Mutational analysis of an antibody Fv against a DUF4440 domain-containing protein

The target was a DUF4440 domain-containing protein from Hyphomicrobiales: MSLNKPDIDMFFALETSLHRPEIRASREVVSDLIADEFIEFGKFGRVYNKQITVEALAGETAQASASLPYVSDFSVRPLSDRVVLVTYKSIRTSADCQNNDETLRSSIWKLMAGRWQMIFHQGTPVPNQ

The starting Fv, numbered sequentially along each chain, was: VH: EVQLVESGGGLVQPGGSLRLSCAASGFDIRYFYMSWVRQAPGKGLEWVATIPPTSSITYYLDSVKGRFTISRDSSKNTLYLQMNSLRAEDTAVYYCAPLFVISSDYWGQGTLVTVSS VL: DIQMTQSPSSLSASVGDRVTITCKASQNISYYLAWYQQKPGKAPKTLIYLPINLQTGVPSRFSGSGSGTDFTLTISSLQPEDFATYFCLQDLSLPWTFGQGTKVEIK

Modelled complex:
Amino acid sequence: MSLNKPDIDMFFALETSLHRPEIRASREVVSDLIADEFIEFGKFGRVYNKQITVEALAGETAQASASLPYVSDFSVRPLSDRVVLVTYKSIRTSADCQNNDETLRSSIWKLMAGRWQMIFHQGTPVPNQ
Amino acid sequence: EVQLVESGGGLVQPGGSLRLSCAASGFDIRYFYMSWVRQAPGKGLEWVATIPPTSSITYYLDSVKGRFTISRDSSKNTLYLQMNSLRAEDTAVYYCAPLFVISSDYWGQGTLVTVSS
Amino acid sequence: DIQMTQSPSSLSASVGDRVTITCKASQNISYYLAWYQQKPGKAPKTLIYLPINLQTGVPSRFSGSGSGTDFTLTISSLQPEDFATYFCLQDLSLPWTFGQGTKVEIK
């Protein structure tokens, strides 16, 4: 399966919607985007499932949106007709502008019951050097 | 090929109603932040309403809240803007576009709404 | 609400000139800014997203920079087709807001 430009835009919109405060605050929208079998390996070694993720995002403070990460190197690779690998970098600059926190990220999206949902996410922190 | 075609604009009296349509092809609007953006004659751009990916939750500019309703029909791949209780200040060209796209240009040509007695 | 202030409101320039347009946010919007070009009677066209990334098909003479509150669009060597109005948009916080526009005219 080859992806066209609208397909790339679709996965960009899906992936980055989960970064946005208006989405993260809605349990219903996050539940629609994340599959029941969802697993995340967070950048600090914590493991999340769908329930934990939905509640954690809904409980975030309003300040979280002021430091949203910058997304670069966004890439979409089809693994099958129904499964897509998304990879990108996320970069967060500290409030004092002294450090950039860079994280390599991957997600797997799967087409199930006529809709795309995220089944896997992993963050890998890039050491400051 | 990606295409967006807005329709349903026209001349209407204050207090009247219009329904704008935006027929999309070449992409699935269900997965985008489909939005209406308007431009009054000789003025700049103003965001009006948005419906997020996969969601029925909708967001509006305060001045249109309660009067305008954004919706989509995924089976027709069509976005709608129901505009009620129209005011002269709603006079504008209305554009349909997905926001937050990175690889394609997704603006239609707009449809003119004129609210005048 | 986040206000976006563009400077200048209009400018006159000659073909080949370097043109710089600024956009200032009333509060920190991180990297959530886009630039649009609009020619008279036409729909807007996306030029730049996430302040530095050129949209597909946009010539390399266009560049963007900035983060936080101060952002810049630069046209390195103005061409006849670049005479247009340019808008920035912040898309971090609802309501999403555009700058008032910068009209670039031929001198």

All structures, and every gain, loss or neutral effect described here, were estimated by computation rather than measured.

The first mutant carried heavy Tyr33→Trp in CDR-H1, where the tyrosine lay against target Ser17, Arg20 and Ile23 and hydrogen-bonded to Glu22. It ranked higher than the starting Fv and became the working design. The tryptophan packed against the same residues, Glu22 included, and hydrogen-bonded to Ser17 instead. Its broader ring probably covered this partly polar patch more fully.

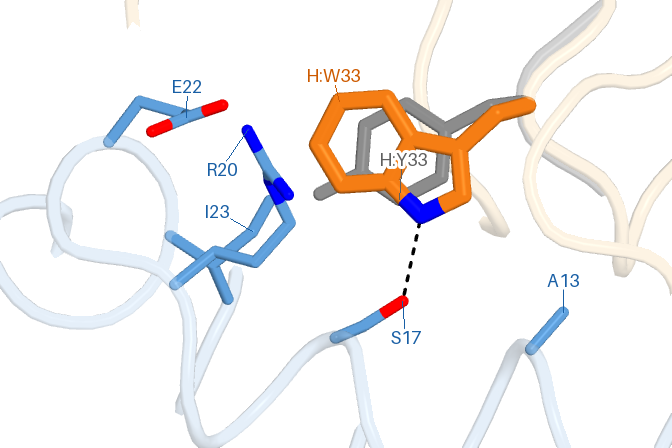
Heavy Tyr33→Trp beside target Ser17, Arg20, Glu22 and Ile23, with the old side chain gray, the new one orange and the target residues blue. Each close-up shows one of several predicted models, with close polar atoms joined by dashes; the discussion ignores those that don't recur across predictions.

The next mutant combined heavy Ser56→Phe and Tyr106→Lys with light Thr56→Gln and Trp96→His. Heavy Tyr106 had packed against and hydrogen-bonded to target Asp9, and light Thr56 had rested on Lys5. Heavy Ser56 had only grazed target Glu28, as light Trp96 had Arg20 and Glu22. The combination ranked far below the working design. Heavy Lys106 formed a salt bridge with target Asp9, but neither new residue at position 56 held a contact, and light His96 only brushed Arg20. An exposed charge pair may have been a poor exchange for aromatic packing, although no mutation could be blamed individually.

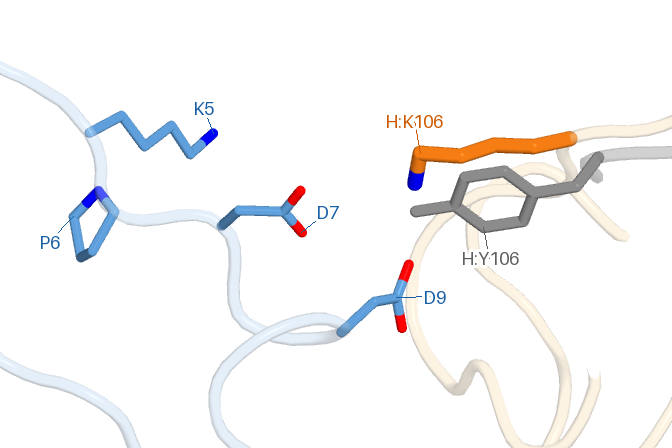
Heavy Tyr106→Lys with target Lys5, Pro6 and Asp9.

Heavy Tyr31→His altered a CDR-H1 residue that packed against target Met10, Leu14 and Trp116 and hydrogen-bonded to the Trp116 backbone. By the score, this mutant was greatly inferior. Histidine still reached target Met10 and Trp116 but lost Leu14 and the hydrogen bond. The smaller, more polar ring was presumably less suited to this hydrophobic surface, and too short to replace the tyrosine hydroxyl.

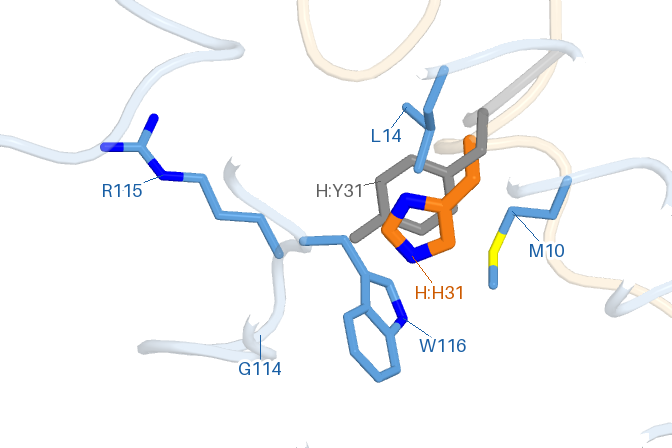
Heavy Tyr31→His with target Met10, Leu14 and Trp116.

Heavy Trp33→Leu replaced the ring that covered target Ser17, Arg20, Glu22 and Ile23. The mutant ranked lower, and tryptophan was retained. Leucine made only glancing contact with target Ser17, Arg20 and Ile23, suggesting that hydrophobicity was insufficient without the reach of a large, flat side chain.

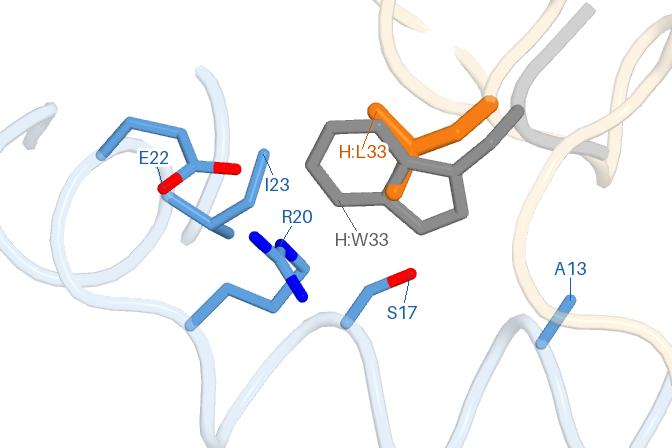
Heavy Trp33→Leu with target Ser17, Arg20, Glu22 and Ile23.

Heavy Trp33→Tyr restored the original residue at that same patch, together with heavy Arg30→Ile and light Leu92→Lys. Heavy Arg30 had hydrogen-bonded to the backbone of target Gly114, while light Leu92 had packed on Leu68 and bonded through its own backbone to Arg20. This mutant also proved inferior. Heavy Tyr33 regained the bond to target Glu22, heavy Ile30 had no stable partner, and light Lys92 merely skimmed Ala66. The reversion alone could have explained a decline, so the cost of the other mutations was uncertain.

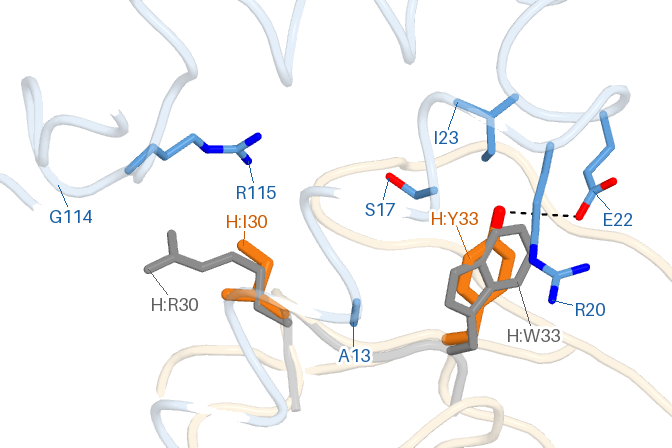
Heavy Trp33→Tyr and Arg30→Ile with target Ser17, Arg20, Glu22, Ile23 and Gly114.

Another mutant joined heavy Pro52→Trp and Ile102→Trp to light Asn53→Met and Leu92→Met. Heavy Pro52 had touched target Ile23, and heavy Ile102 had packed on Phe12 with its backbone bonded to Asp9. Light Asn53 had lain at the edge of target Tyr70, and light Leu92 against Leu68 and Arg20. The ranking fell steeply. Both tryptophans found packing partners, but the backbone bonds from heavy residues 102 to 104 to target Asp9 disappeared, and light Met92 lost Leu68. The added bulk may have displaced CDR-H3 from the aspartate.

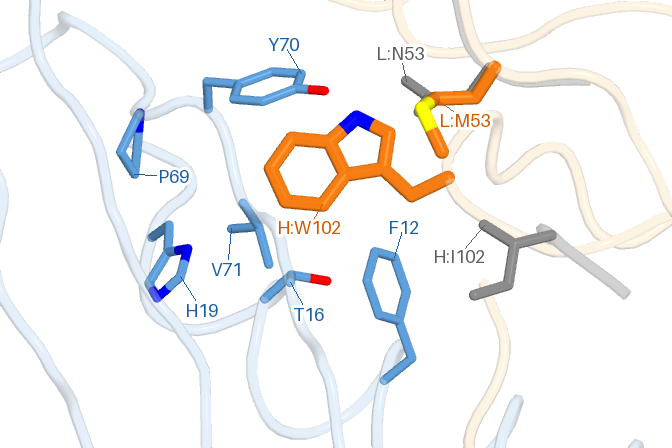
Heavy Ile102→Trp and light Asn53→Met near target Phe12 and Tyr70, with the old binder superimposed on the new pose.

Heavy Thr54→Arg lengthened a CDR-H2 residue that had scarcely reached target Asp32 and Leu33. The ranking was essentially unchanged, and the mutation was not kept from this mutant. Arginine packed against target Asp32, Leu33 and Arg115 and formed a salt bridge with Asp32. Repulsion from the nearby target Arg115 may have cancelled the benefit.

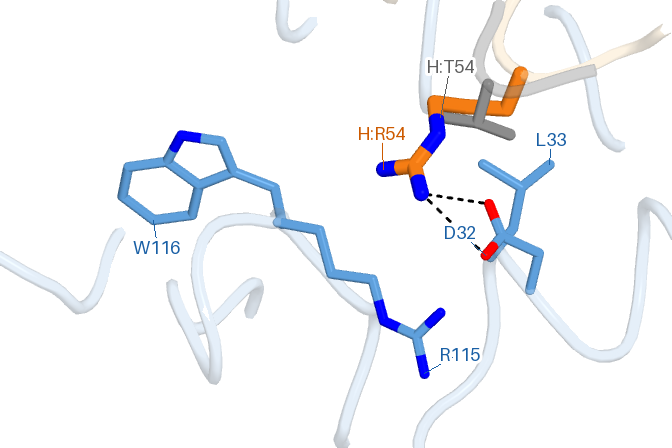
Heavy Thr54→Arg with target Asp32, Leu33 and Arg115.

Heavy Thr54→Arg was then combined with heavy Ser103→Met and light Ser30→Asp. Heavy Ser103, in CDR-H3, had packed on target Lys5 and made a backbone bond to Asp9, whereas light Ser30 had only brushed Leu68. This mutant was superior by the score, and all three mutations entered the working design. The arginine again paired with target Asp32, but heavy Met103 and light Asp30 made only marginal contacts. Elsewhere, heavy Phe32 gained target Ala13, and heavy Phe100 gained Thr16 and Leu68, while some other packing was lost. Since arginine alone had been neutral, the gain probably required at least one companion, perhaps through a small shift in how the loops sat.

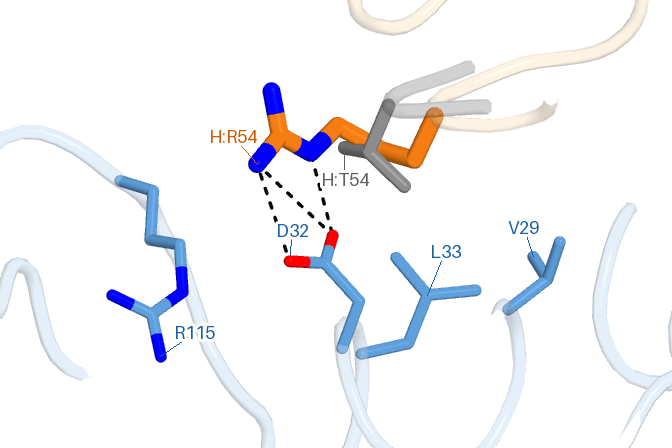
Heavy Thr54→Arg with target Val29, Asp32, Leu33 and Arg115.

Heavy Arg54→Asp reversed the charge facing target Asp32 and Leu33. It was accompanied by heavy Met103→His, at the fringe of target Lys5 and Asp9, and light Leu50→Ile, on Tyr70. The mutant ranked much lower. Heavy Asp54 formed a salt bridge with target Arg115 but left Asp32 and Leu33, heavy His103 hydrogen-bonded to Asp9, and light Ile50 stayed on Tyr70. Heavy Phe32, Trp33 and Phe100 each lost some packing, which may have outweighed the new polar contacts.

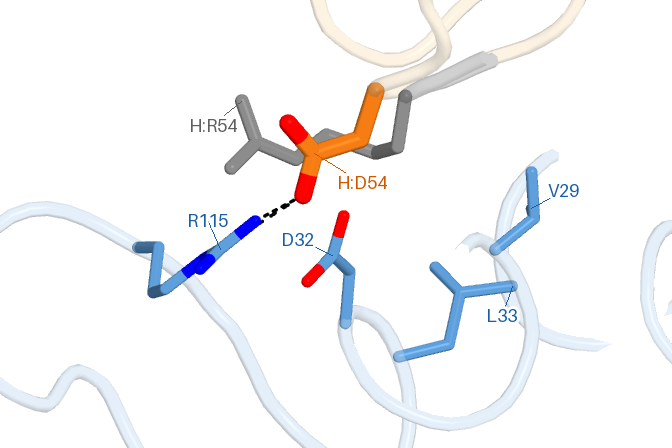
Heavy Arg54→Asp with target Asp32, Leu33 and Arg115.

Light Tyr31→Ile changed a CDR-L1 residue that rested on target Tyr70. This single mutation lowered the ranking sharply. Isoleucine still packed on target Tyr70, so the contacts did not explain the size of the effect. A branched side chain may have matched the target's ring less well than another aromatic did.

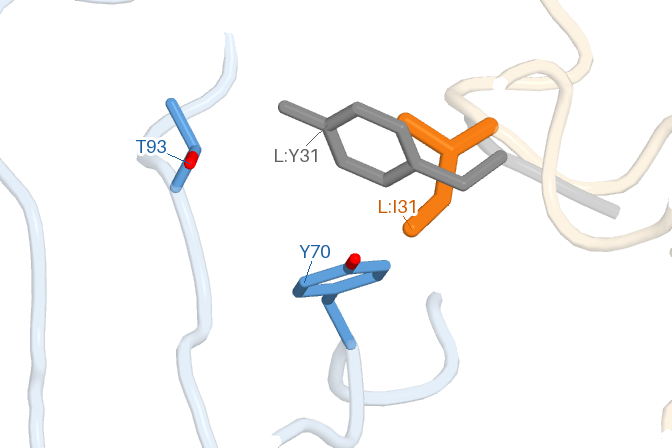
Light Tyr31→Ile with target Tyr70 and Thr93.

Heavy Ile102→Leu was tested with light Asp30→Thr and Ser93→Asn. In the model of the working design, heavy Ile102 had no persistent contact, light Asp30 grazed target Ser67 and Leu68, and light Ser93 grazed Arg20. The result was markedly inferior. Heavy Leu102 packed on target Phe12 and Phe74 and made a backbone bond to Asp9, while the new light residues touched little. However, heavy Tyr31 lost its bond to target Trp116, and heavy Phe32 and Phe100 lost packing. A better local fit may have come at the expense of the wider interface.

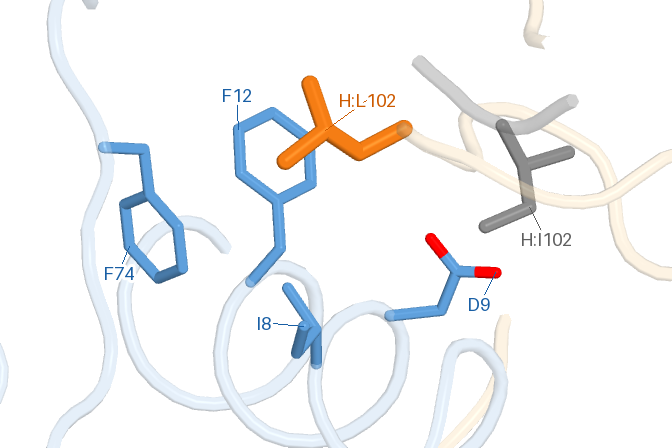
Heavy Ile102→Leu with target Asp9, Phe12 and Phe74, the old binder being overlaid on the new pose.

Heavy Met103→Trp enlarged a residue in loose contact with target Lys5 and Asp9. It ranked below the working design. Tryptophan packed on target Ile8, Phe12 and Phe74, so the contacts offered no clear reason for the decline. The rigid ring was possibly harder to accommodate than flexible methionine.

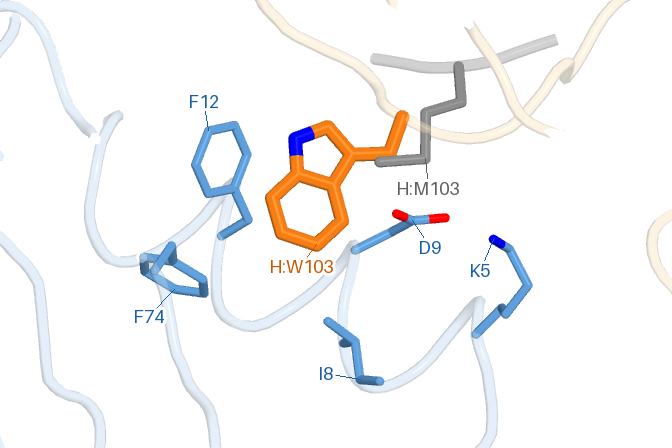
Heavy Met103→Trp with target Lys5, Ile8, Asp9, Phe12 and Phe74.

A further mutant carried heavy Tyr31→Met and Val101→Tyr with light Thr56→Tyr. The original residues had engaged the target's Met10, Leu14 and Trp116 patch, Phe12 and Lys5, respectively. By the score it was far inferior. Heavy Tyr101 added target Thr16 and a bond to the Pro69 backbone, and light Tyr56 stayed on Lys5, but heavy Met31 lost Trp116 entirely. As with histidine at this position, loss of the tyrosine's hydrogen bond was a plausible contributor.

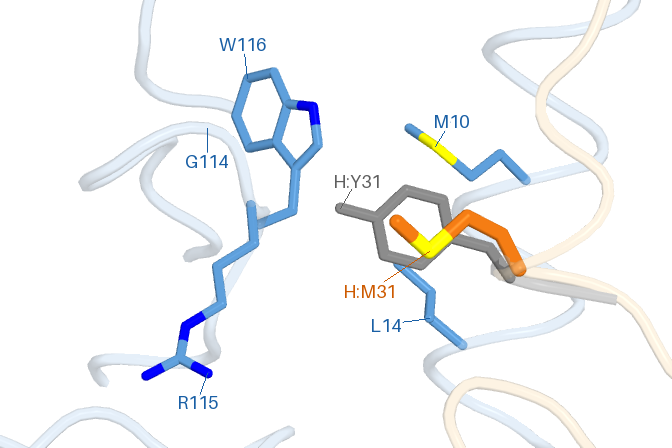
Heavy Tyr31→Met with target Met10, Leu14 and Trp116.

Heavy Arg30→Asp and Phe100→Leu were next combined with light Gln55→Leu and Leu92→Tyr. Heavy Arg30 had bonded to the target Gly114 backbone, and heavy Phe100 had packed on Thr16, Arg20 and Leu68. Light Gln55 had no lasting contact, and light Leu92 engaged target Arg20 and Leu68. The mutant ranked higher and replaced the working design, with all four mutations retained. Light Tyr92 kept the packing on target Leu68 and hydrogen-bonded to the Ala66 backbone, though its backbone bond to Arg20 was absent. Heavy Asp30 and light Leu55 made no stable contact, and heavy Leu100 made little. The tyrosine, offering both a ring and a hydroxyl to this target loop, was a plausible source of the gain, but its effect was not isolated.

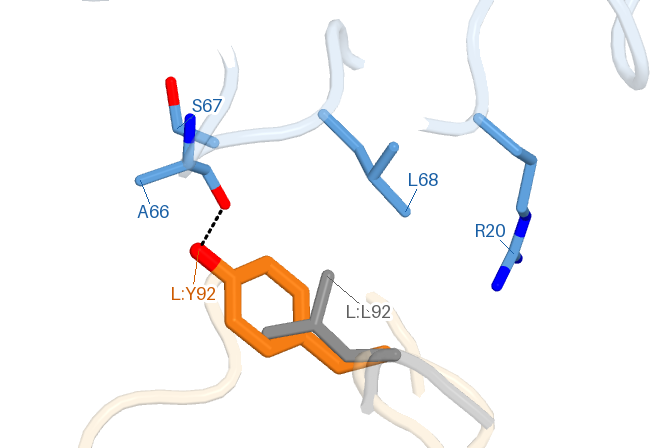
Light Leu92→Tyr with target Arg20, Ala66, Ser67 and Leu68.

Heavy Tyr31→Met, Phe32→Val and Tyr106→Asn were introduced with light Tyr32→Ile. Heavy Tyr31 had occupied the patch around target Trp116, heavy Phe32 had covered Asp9 and Met10, and heavy Tyr106 had engaged Pro6 and Asp9. Light Tyr32 had packed on target Leu68 and Pro69 and bonded to the Pro69 backbone. The mutant fell far down the ranking. Heavy Met31 again lost target Trp116, heavy Val32 touched only Ala13, heavy Asn106 held no contact, and light Ile32 kept only Leu68. Removing these rings probably cost both surface coverage and hydrogen bonding.

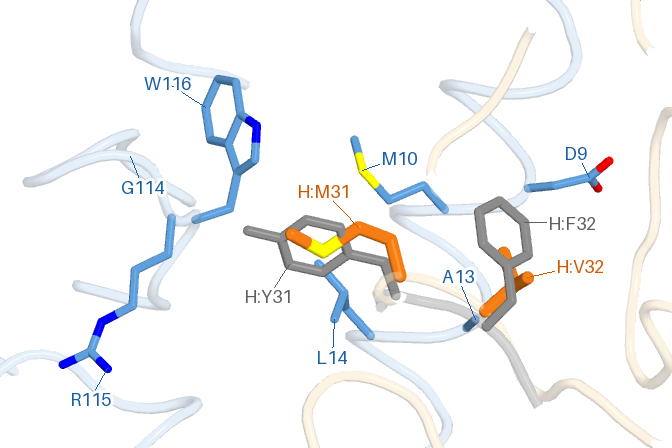
Heavy Tyr31→Met and Phe32→Val with target Asp9, Met10, Ala13, Leu14 and Trp116.

Heavy Arg54→Ser and Tyr106→Val were paired with light Asp30→Phe and Asp91→Glu. The heavy residues had bonded to target Asp32 and Asp9, respectively, while light Asp30 skirted Ser67 and Leu68 and the light Asp91 backbone bonded to Arg20. This combination was strongly inferior. Light Phe30 packed on target Ser67 and light Glu91 preserved the backbone bond, but heavy Ser54 lost the salt bridge and heavy Val106 had no stable partner. The shortened heavy side chains seemed the likelier cause.

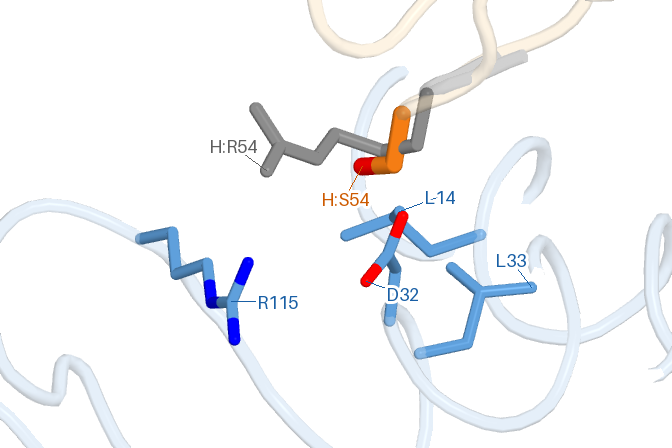
Heavy Arg54→Ser with target Leu14, Asp32, Leu33 and Arg115.

Heavy Trp33→Leu and Ile102→Leu were combined with light Tyr31→Glu and Leu50→Asp. Heavy Trp33 had covered target Ser17, Arg20 and Ile23, heavy Ile102 had engaged Asp9, Phe12 and Phe74, and both light residues had packed on Tyr70. The mutant ranked far lower. It could not be placed reliably on the target, so no new contacts could be assigned. Setting carboxylates against target Tyr70 probably compounded the loss already seen with leucine at heavy position 33.

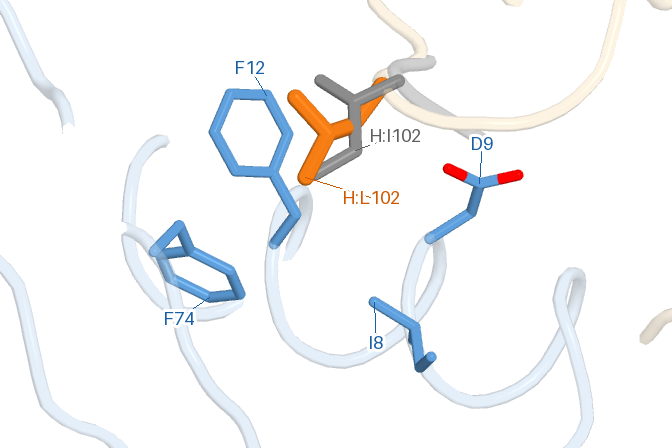
Heavy Ile102→Leu with target Ile8, Asp9, Phe12 and Phe74.

The best design overall carried heavy Arg30→Asp, Tyr33→Trp, Thr54→Arg, Phe100→Leu and Ser103→Met, with light Ser30→Asp, Gln55→Leu and Leu92→Tyr. It ranked far above the starting Fv, and its interface was predicted with confidence.

Its sequence was: VH: EVQLVESGGGLVQPGGSLRLSCAASGFDIDYFWMSWVRQAPGKGLEWVATIPPRSSITYYLDSVKGRFTISRDSSKNTLYLQMNSLRAEDTAVYYCAPLLVIMSDYWGQGTLVTVSS VL: DIQMTQSPSSLSASVGDRVTITCKASQNIDYYLAWYQQKPGKAPKTLIYLPINLLTGVPSRFSGSGSGTDFTLTISSLQPEDFATYFCLQDYSLPWTFGQGTKVEIK

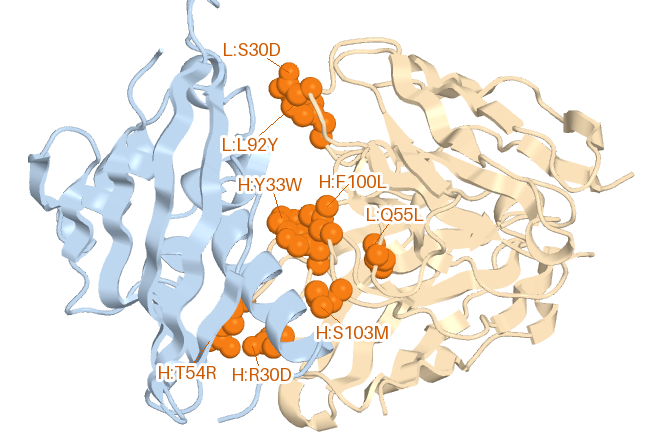
The final complex, with the target pale blue, the binder pale orange and the side chains that differ from the start shown as orange spheres.

Taken together, the predictions favored aromatic side chains across this target surface. Single mutations supported tyrosine at heavy position 31 against target Met10, Leu14 and Trp116, tryptophan at heavy 33 over Ser17, Arg20 and Ile23, and tyrosine at light 31 against Tyr70. Evidence from combined mutations, which was less direct, favored keeping heavy Phe32 and Tyr106 near target Asp9, and tyrosines at light 32 and 92 along the Ala66 to Pro69 loop.

The favored CDR-H3 presented its backbone at heavy positions 102 to 104 to target Asp9, with isoleucine at 102 against Phe12 and Phe74 and methionine, rather than tryptophan, at 103. Arginine at heavy 54 paired with target Asp32 in the best design, although it was neutral alone. The predictions argued against shrinking these aromatics, crowding the tip of CDR-H3 or placing acidic residues against target Tyr70, and an added salt bridge did not by itself ensure a higher ranking.